# Fitting a nanobody to a helical face of ZapA

A surface that mixes charged and oily side chains poses a double problem: a binder must cover the hydrophobic patches without leaving nearby charges buried and unpaired. The site here, a largely helical face of the cell division protein ZapA from Cytophagales, is such a surface. The structures, and every verdict on whether binding rises or falls, come from computation rather than measurement.

Target: MESFDAPVVFDLNGEQIRFMVPESNERYFREAKEILNDRLAALRTEYSAFASSQTLVSVLAVEALVDALMVNERYQKLKVEVNSRLESIQTKFDN

Starting nanobody: QVQLQESGGGLVQAGGSLRLSCAASGNISSINSIGWYRQAPGKEREFVAAIIGRYFPLYADSVKGRFTISRDNAKNTVYLQMNSLKPEDTAVYYCASSALDYWGQGTQVTVSS

Modelled complex:
Amino acid sequence: MESFDAPVVFDLNGEQIRFMVPESNERYFREAKEILNDRLAALRTEYSAFASSQTLVSVLAVEALVDALMVNERYQKLKVEVNSRLESIQTKFDN
Amino acid sequence: QVQLQESGGGLVQAGGSLRLSCAASGNISSINSIGWYRQAPGKEREFVAAIIGRYFPLYADSVKGRFTISRDNAKNTVYLQMNSLKPEDTAVYYCASSALDYWGQGTQVTVSS
Repeated sequence: MESFDAPVVFDLNGEQIRFMVPESNERYFREAKEILNDRLAALRTEYSAFASSQTLVSVLAVEALVDALMVNERYQKLKVEVNSRLESIQTKFDN
Repeated sequence: QVQLQESGGGLVQAGGSLRLSCAASGNISSINSIGWYRQAPGKEREFVAAIIGRYFPLYADSVKGRFTISRDNAKNTVYLQMNSLKPEDTAVYYCASSALDYWGQGTQVTVSS
């Protein structure tokens, strides 16, 4: 049974976007909103003369996705390694 | 708290190359970018180059194509490779972090004609 959906307002770079998300995921959206807004504000303070806000938001989005892809890959490799070790342990006892 | 330490400055002939290093230590997870600025005598400090996050390089127009910024995330070190140096590049070069308004001591780069 899935949790009930809740609205989350994501305001970033002057845009308000409303999501309907499972309640179990609401905290991730709130944390993402805080992190991204803090990062964007810092980057705008330093680099607004050299890069548009749209460029800075796009960079943050791409790097976040790259990080997620890398973390997922490391997780899959770890999962395979753990399963392999468990199978090795089982084989020793099945003899 | 973050500490930044520059190295690699020196005297070089016009057309030559230098590589600057900026080693970062402390609470580095809060750093959104690390960059290089320079200040020539009697002039205001100006932006040279930065790495935004871990992968995105940004350059001032005056150095595009001649300077390359890179980051070794394992060592938390940012490098500035300066090629085709000109006398106009003569300045004290500072490493800085935008998130903490933190600056290094600076390293002198002198390009002789």

Numbering runs sequentially along each chain, with no antibody scheme. Residues belong to the nanobody unless marked as the target's. Each mutant is built from, and compared with, the best design so far, called the working design.

At the start, S33, F47, A50, I52 and L58 surround target Y47, while CDR2 residues 54 to 56 run their backbone past target E63.

## R54N/Y55A/F56T

Should R54N/Y55A/F56T be adopted, the target is predicted to be held far more weakly. These CDR2 swaps remove the arginine that pairs with target D67 and the rings lying against target V59, E63 and V66. No reliable pose emerges, and the blame cannot be divided.

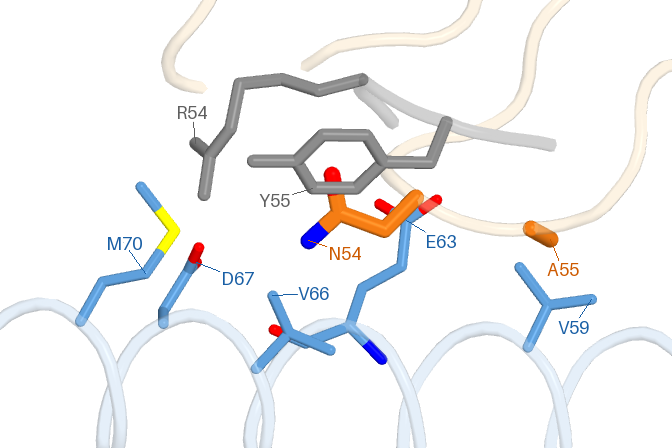
R54N and Y55A, overlaid on the earlier pose near target E63, V66 and D67, with old side chains gray, new ones orange and target residues blue. Throughout, dashed lines are the polar contacts of just the one model drawn; the text counts only contacts that most of the models share.

## I52T/Y55I/F56L

For I52T/Y55I/F56L, the computed verdict is a heavy loss. I52 normally touches target L43 and Y47, and threonine is smaller and more polar. Positions 55 and 56 stay hydrophobic but lose their rings. The complex cannot be modelled confidently, hinting that oiliness alone is insufficient.

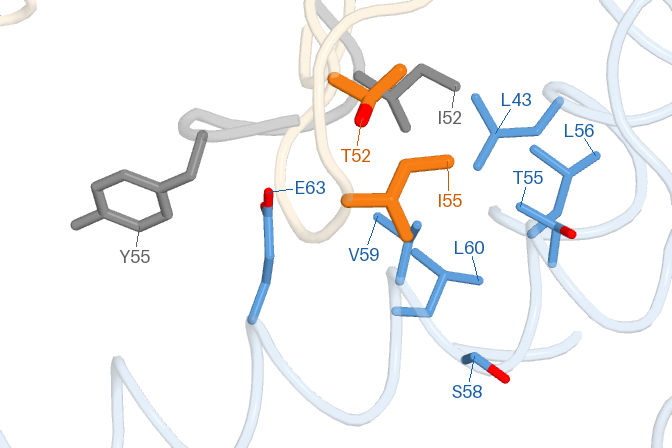
I52T and Y55I, overlaid on the earlier pose near target L43, V59 and E63.

## S33H/G53N/Y55S

Applied to the working design, S33H/G53N/Y55S is predicted to disfavor binding. S33 in CDR1 hydrogen-bonds to target Y47, and G53 grazes target E63. Larger residues may crowd these spots while serine gives up Y55's packing, but the pose is too uncertain to tell.

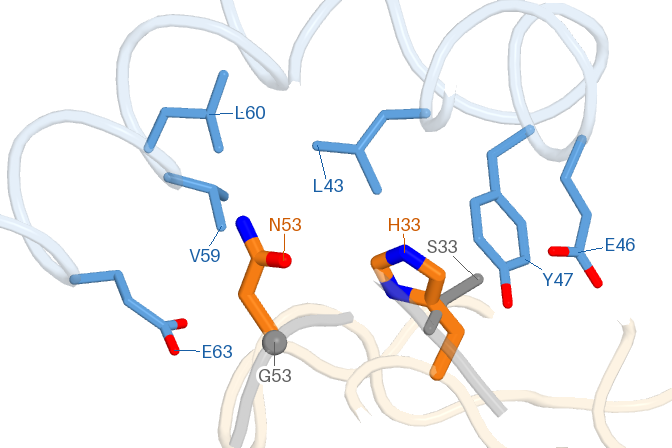
S33H and G53N near target L43, Y47 and E63.

## N32W/I52Y

The N32W/I52Y mutation severely compromises predicted affinity. It places large rings where N32 meets target R39 and I52 meets target L43 and Y47. One or both may fit poorly, though no dependable pose shows which.

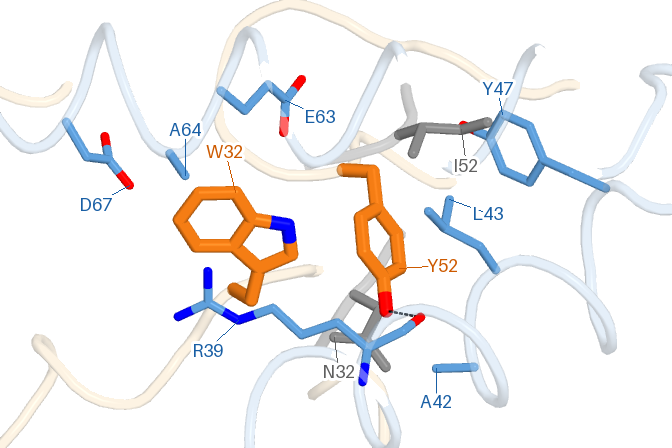
N32W and I52Y near target R39, L43 and Y47.

## N32H/F56I

With N32H/F56I, a much weaker hold is expected. Histidine replaces the amide beside target R39, and a branched chain replaces the flat ring on target V59. The binder's placement is again unresolved.

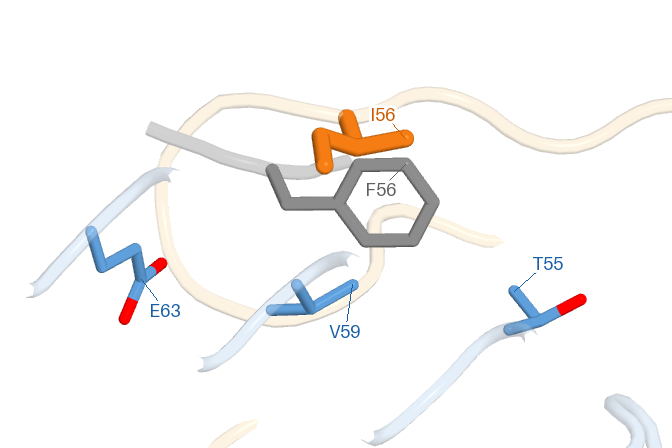
F56I near target T55, V59 and E63.

## R54K/S98T

R54K/S98T earns a computed verdict of gain. In CDR3, S98 only brushes target E46, whereas T98, with its extra methyl group, rests against target E46 and Y47. K54 keeps the backbone hydrogen bond to target E63 but lacks arginine's salt bridge to target D67 in this model. The added packing is a plausible cause, although neither swap is tested alone. Both enter the working design.

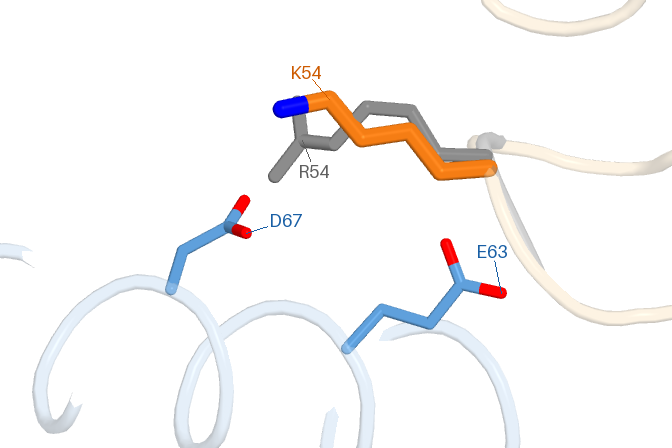
R54K near target E63 and D67.

## Y55W/L100K

On this new background, Y55W/L100K disfavors binding in the model. W55 still covers target E63 and V66, but the backbone hydrogen bond to that glutamate disappears. K100 in CDR3 reaches target E46, where leucine made no steady contact, yet forms no salt bridge. The lost bond may outweigh this new contact.

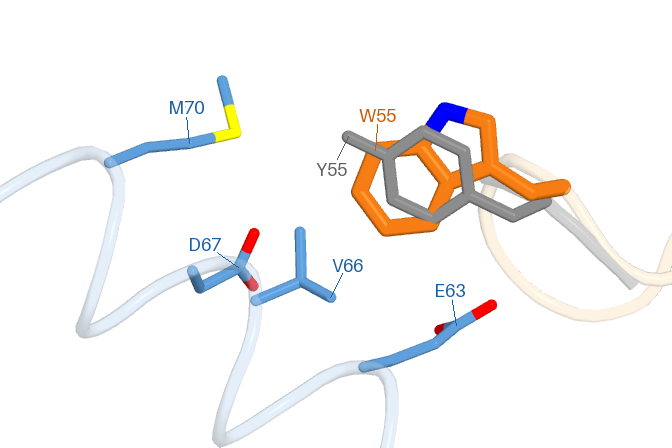
Y55W near target E63, V66 and D67.

## N32E/F56W

The N32E/F56W mutation lowers predicted affinity. Despite its complementary charge, E32 only skims target R39 and A42. W56 spreads across target A51, T55 and V59, but positions 55 and 56 both lose their backbone bonds to target E63, and T98 leaves target Y47. New polar links from K54 and Y55 to target D67 apparently fail to compensate.

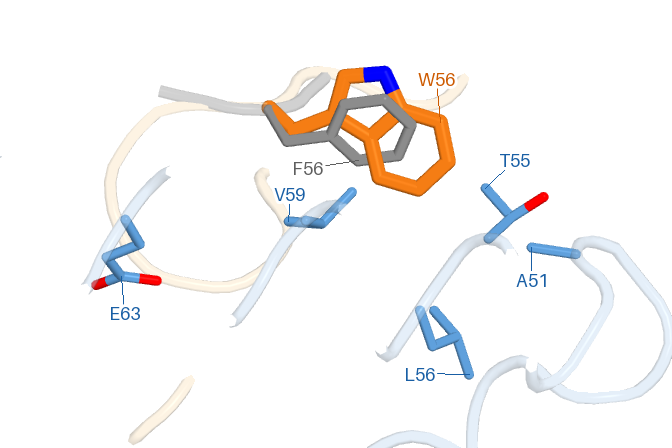
F56W near target A51, T55, V59 and E63.

## G35A/Y55W/L58I

If G35A/Y55W/L58I is adopted, the predicted grip weakens greatly. The swaps add a methyl at a CDR1 position with no steady contact, enlarge the ring over target V66, and reshape the CDR2 leucine lying on target Y47 and F50. Without a trustworthy pose, contacts cannot identify the culprit.

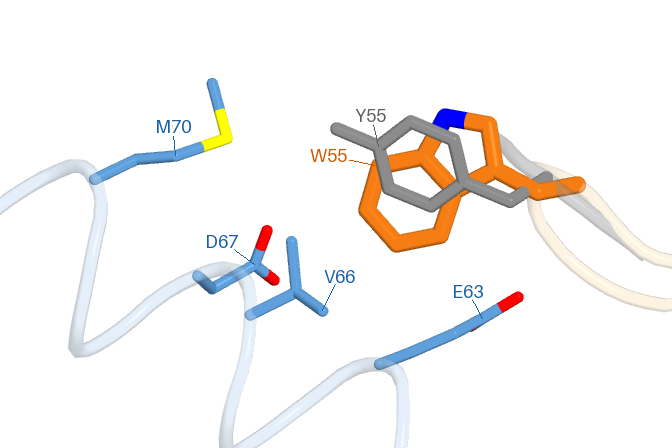
Y55W near target E63, V66 and M70.

## N32Y

For N32Y, the predicted verdict is a gain. Asparagine touches only target R39, while tyrosine also reaches target L43 and L60. Its ring probably helps by covering these leucines while still lying along the arginine.

Other contacts shift too. K54 pairs with target D67, L100 meets target E46, T98 moves from target E46 and Y47 to A42, and S33 loosens against target Y47. As the only swap, N32Y earns the credit and joins the working design.

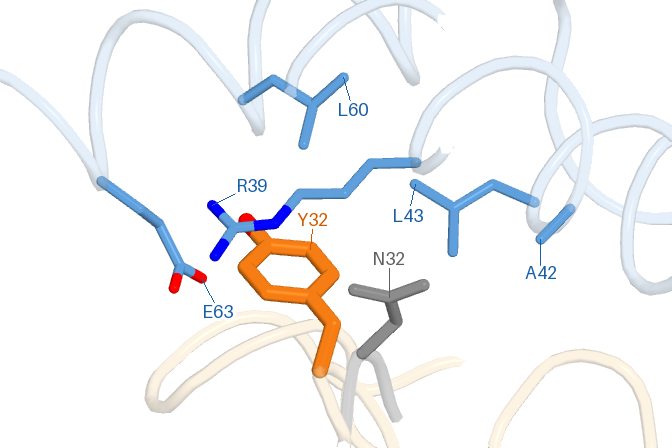
N32Y near target R39, L43 and L60.

## S33T/F56T

Applied to the working design, S33T/F56T is predicted to disfavor binding strongly. S33 now lies only lightly against target L43 and Y47, whereas F56 covers target T55 and V59. Losing the ring seems the greater disturbance, but no convincing pose confirms this.

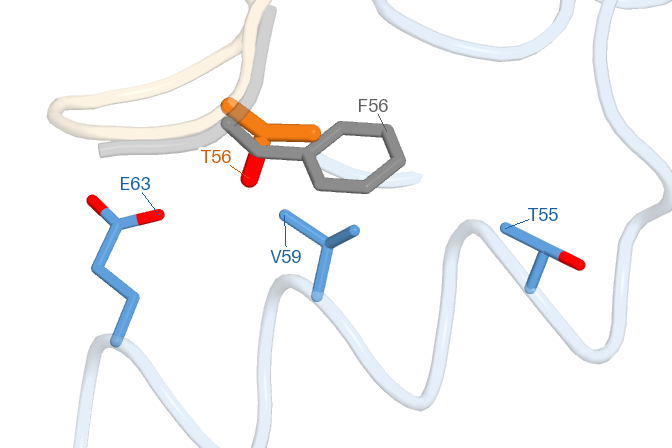
F56T near target T55, V59 and E63.

## Y55I/L100V

The Y55I/L100V mutation sharply cuts modelled affinity. I55 still touches target E63 but no longer reaches target V66, and the shorter V100 loses target E46. The backbone bonds from positions 55 and 56 to target E63 vanish, and a new hydrogen bond from Y32 to that glutamate appears to be a poor substitute.

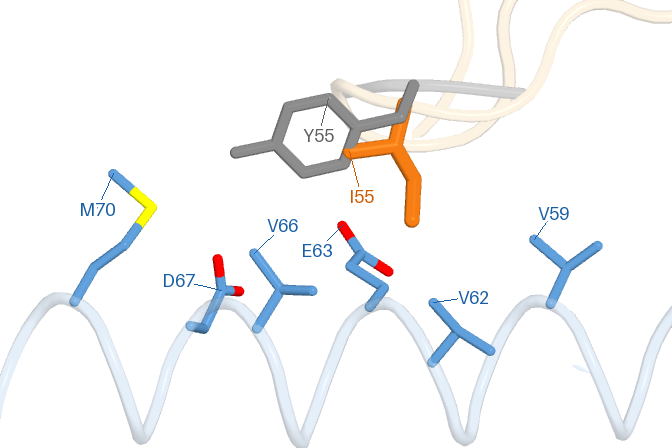
Y55I near target E63 and V66.

## G35A/L100K/D101G

Should G35A/L100K/D101G be adopted, the target is expected to be held more tightly. A35 contacts target Y47, which glycine did not, and K100 trades leucine's packing on target E46 for a salt bridge with target D38. Position 101 makes no steady contact either way, though glycine may free the loop or reduce repulsion from this acidic surface. T98 leaves target A42 to hydrogen-bond with target E46, and S33 settles back against target Y47.

All three swaps are carried forward. G35A and L100K each appeared earlier in losing mutants, a reminder that a group's result is no verdict on its members.

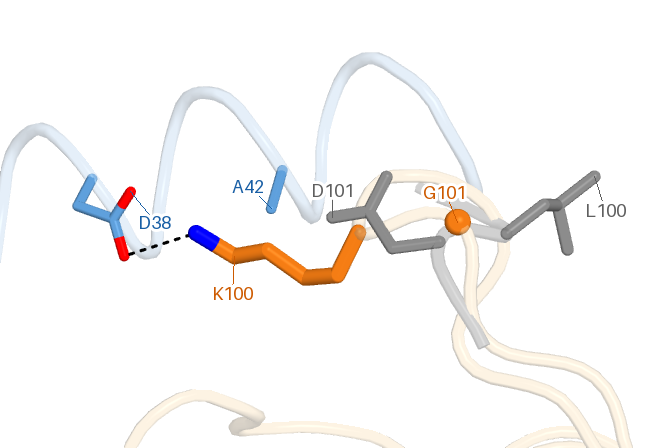
L100K and D101G near target D38 and A42, with the old binder overlaid on the new pose.

## F56V

F56V draws a computed verdict of severe loss. Phenylalanine lies across target T55 and V59 while its backbone bonds to target E63. Valine alone is enough to leave the pose undetermined. Together with the earlier mutants, this suggests that the ring helps seat CDR2: smaller residues offer too little surface, while tryptophan may shift the backbone.

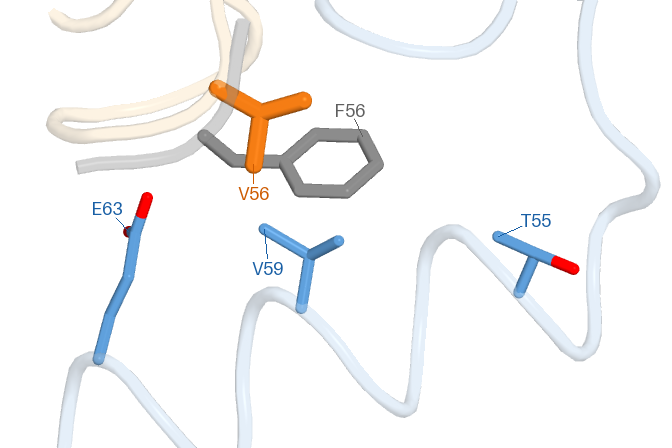
F56V near target T55, V59 and E63.

## K54R/Y55R/K100L

Introduced into the working design, K54R/Y55R/K100L is predicted to disfavor binding. R55 retains tyrosine's contacts and adds salt bridges to target E63 and D67. However, position 54 loses its bridge to target D67, L100 cannot pair with target D38, and F56 loses its backbone bond to target E63. The new ion pairs seem not to repay these costs.

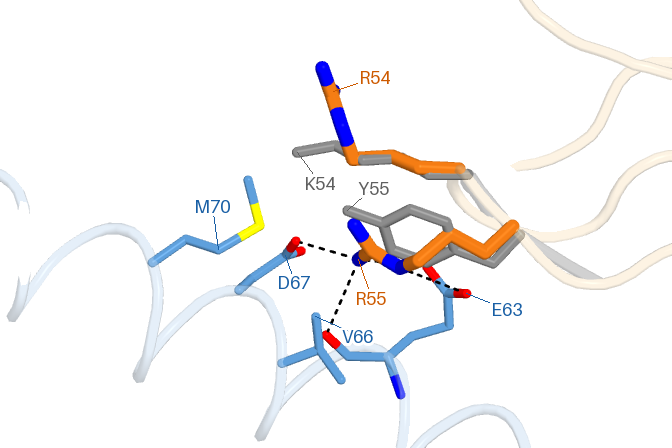
K54R and Y55R near target E63, V66 and D67.

## Y55V/F56W/T98I

The Y55V/F56W/T98I mutation greatly compromises predicted affinity. V55 loses target V66 and scarcely reaches target E63. W56 adds contact with target L56, but neither swapped CDR2 residue keeps its backbone bond to target E63, although Y32 now touches it. I98 retains packing and a backbone bond with target E46 but lacks threonine's hydrogen-bonding hydroxyl. The extra hydrophobic contact probably cannot replace these polar anchors.

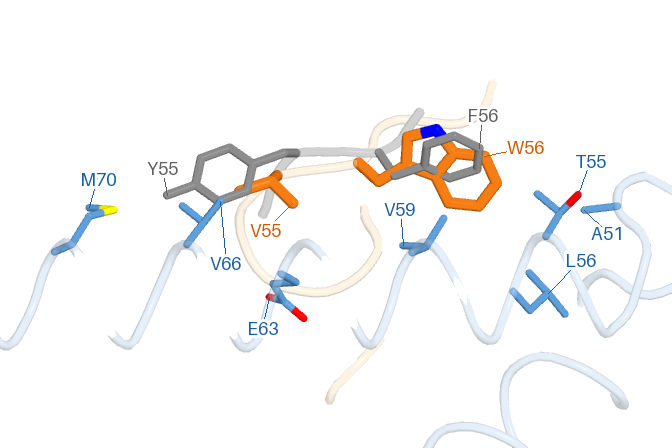
Y55V and F56W near target L56, V59, E63 and V66.

## What this target wants from a binder

The best design carries N32Y/G35A/R54K/S98T/L100K/D101G. It is predicted to bind far better than the starting nanobody, with a confidently modelled interface.

Final nanobody: QVQLQESGGGLVQAGGSLRLSCAASGNISSIYSIAWYRQAPGKEREFVAAIIGKYFPLYADSVKGRFTISRDNAKNTVYLQMNSLKPEDTAVYYCASTAKGYWGQGTQVTVSS

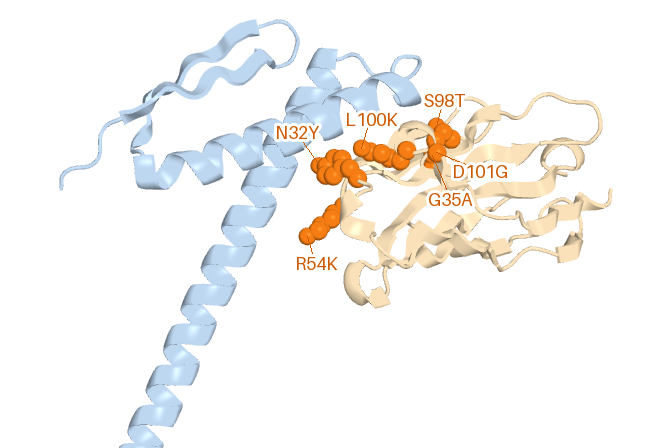
The final complex, with the target pale blue, the binder pale orange and side chains that differ from the start as orange spheres.

The predictions favor a close enclosure around target Y47, built from small S33, A35 and A50 and hydrophobic F47, I52 and L58. They favor tyrosine at position 32 to span target R39, L43 and L60; tryptophan, histidine and glutamate there appeared only in losing combinations.

In CDR2, they favor F56 over target T55 and V59 and Y55 over target V66, with the backbone of residues 54 to 56 bonded to target E63. The evidence is firmest for F56, since Y55 was never changed alone.

The remaining acids are best met by polar partners: hydroxyl-bearing Y37 and T98 and the A99 backbone for target E46, and lysines at 54 and 100 for target D67 and D38. The changes to avoid, by these predictions, are shrinking the CDR2 rings and adding bulk or charge at the expense of the backbone bonds to target E63.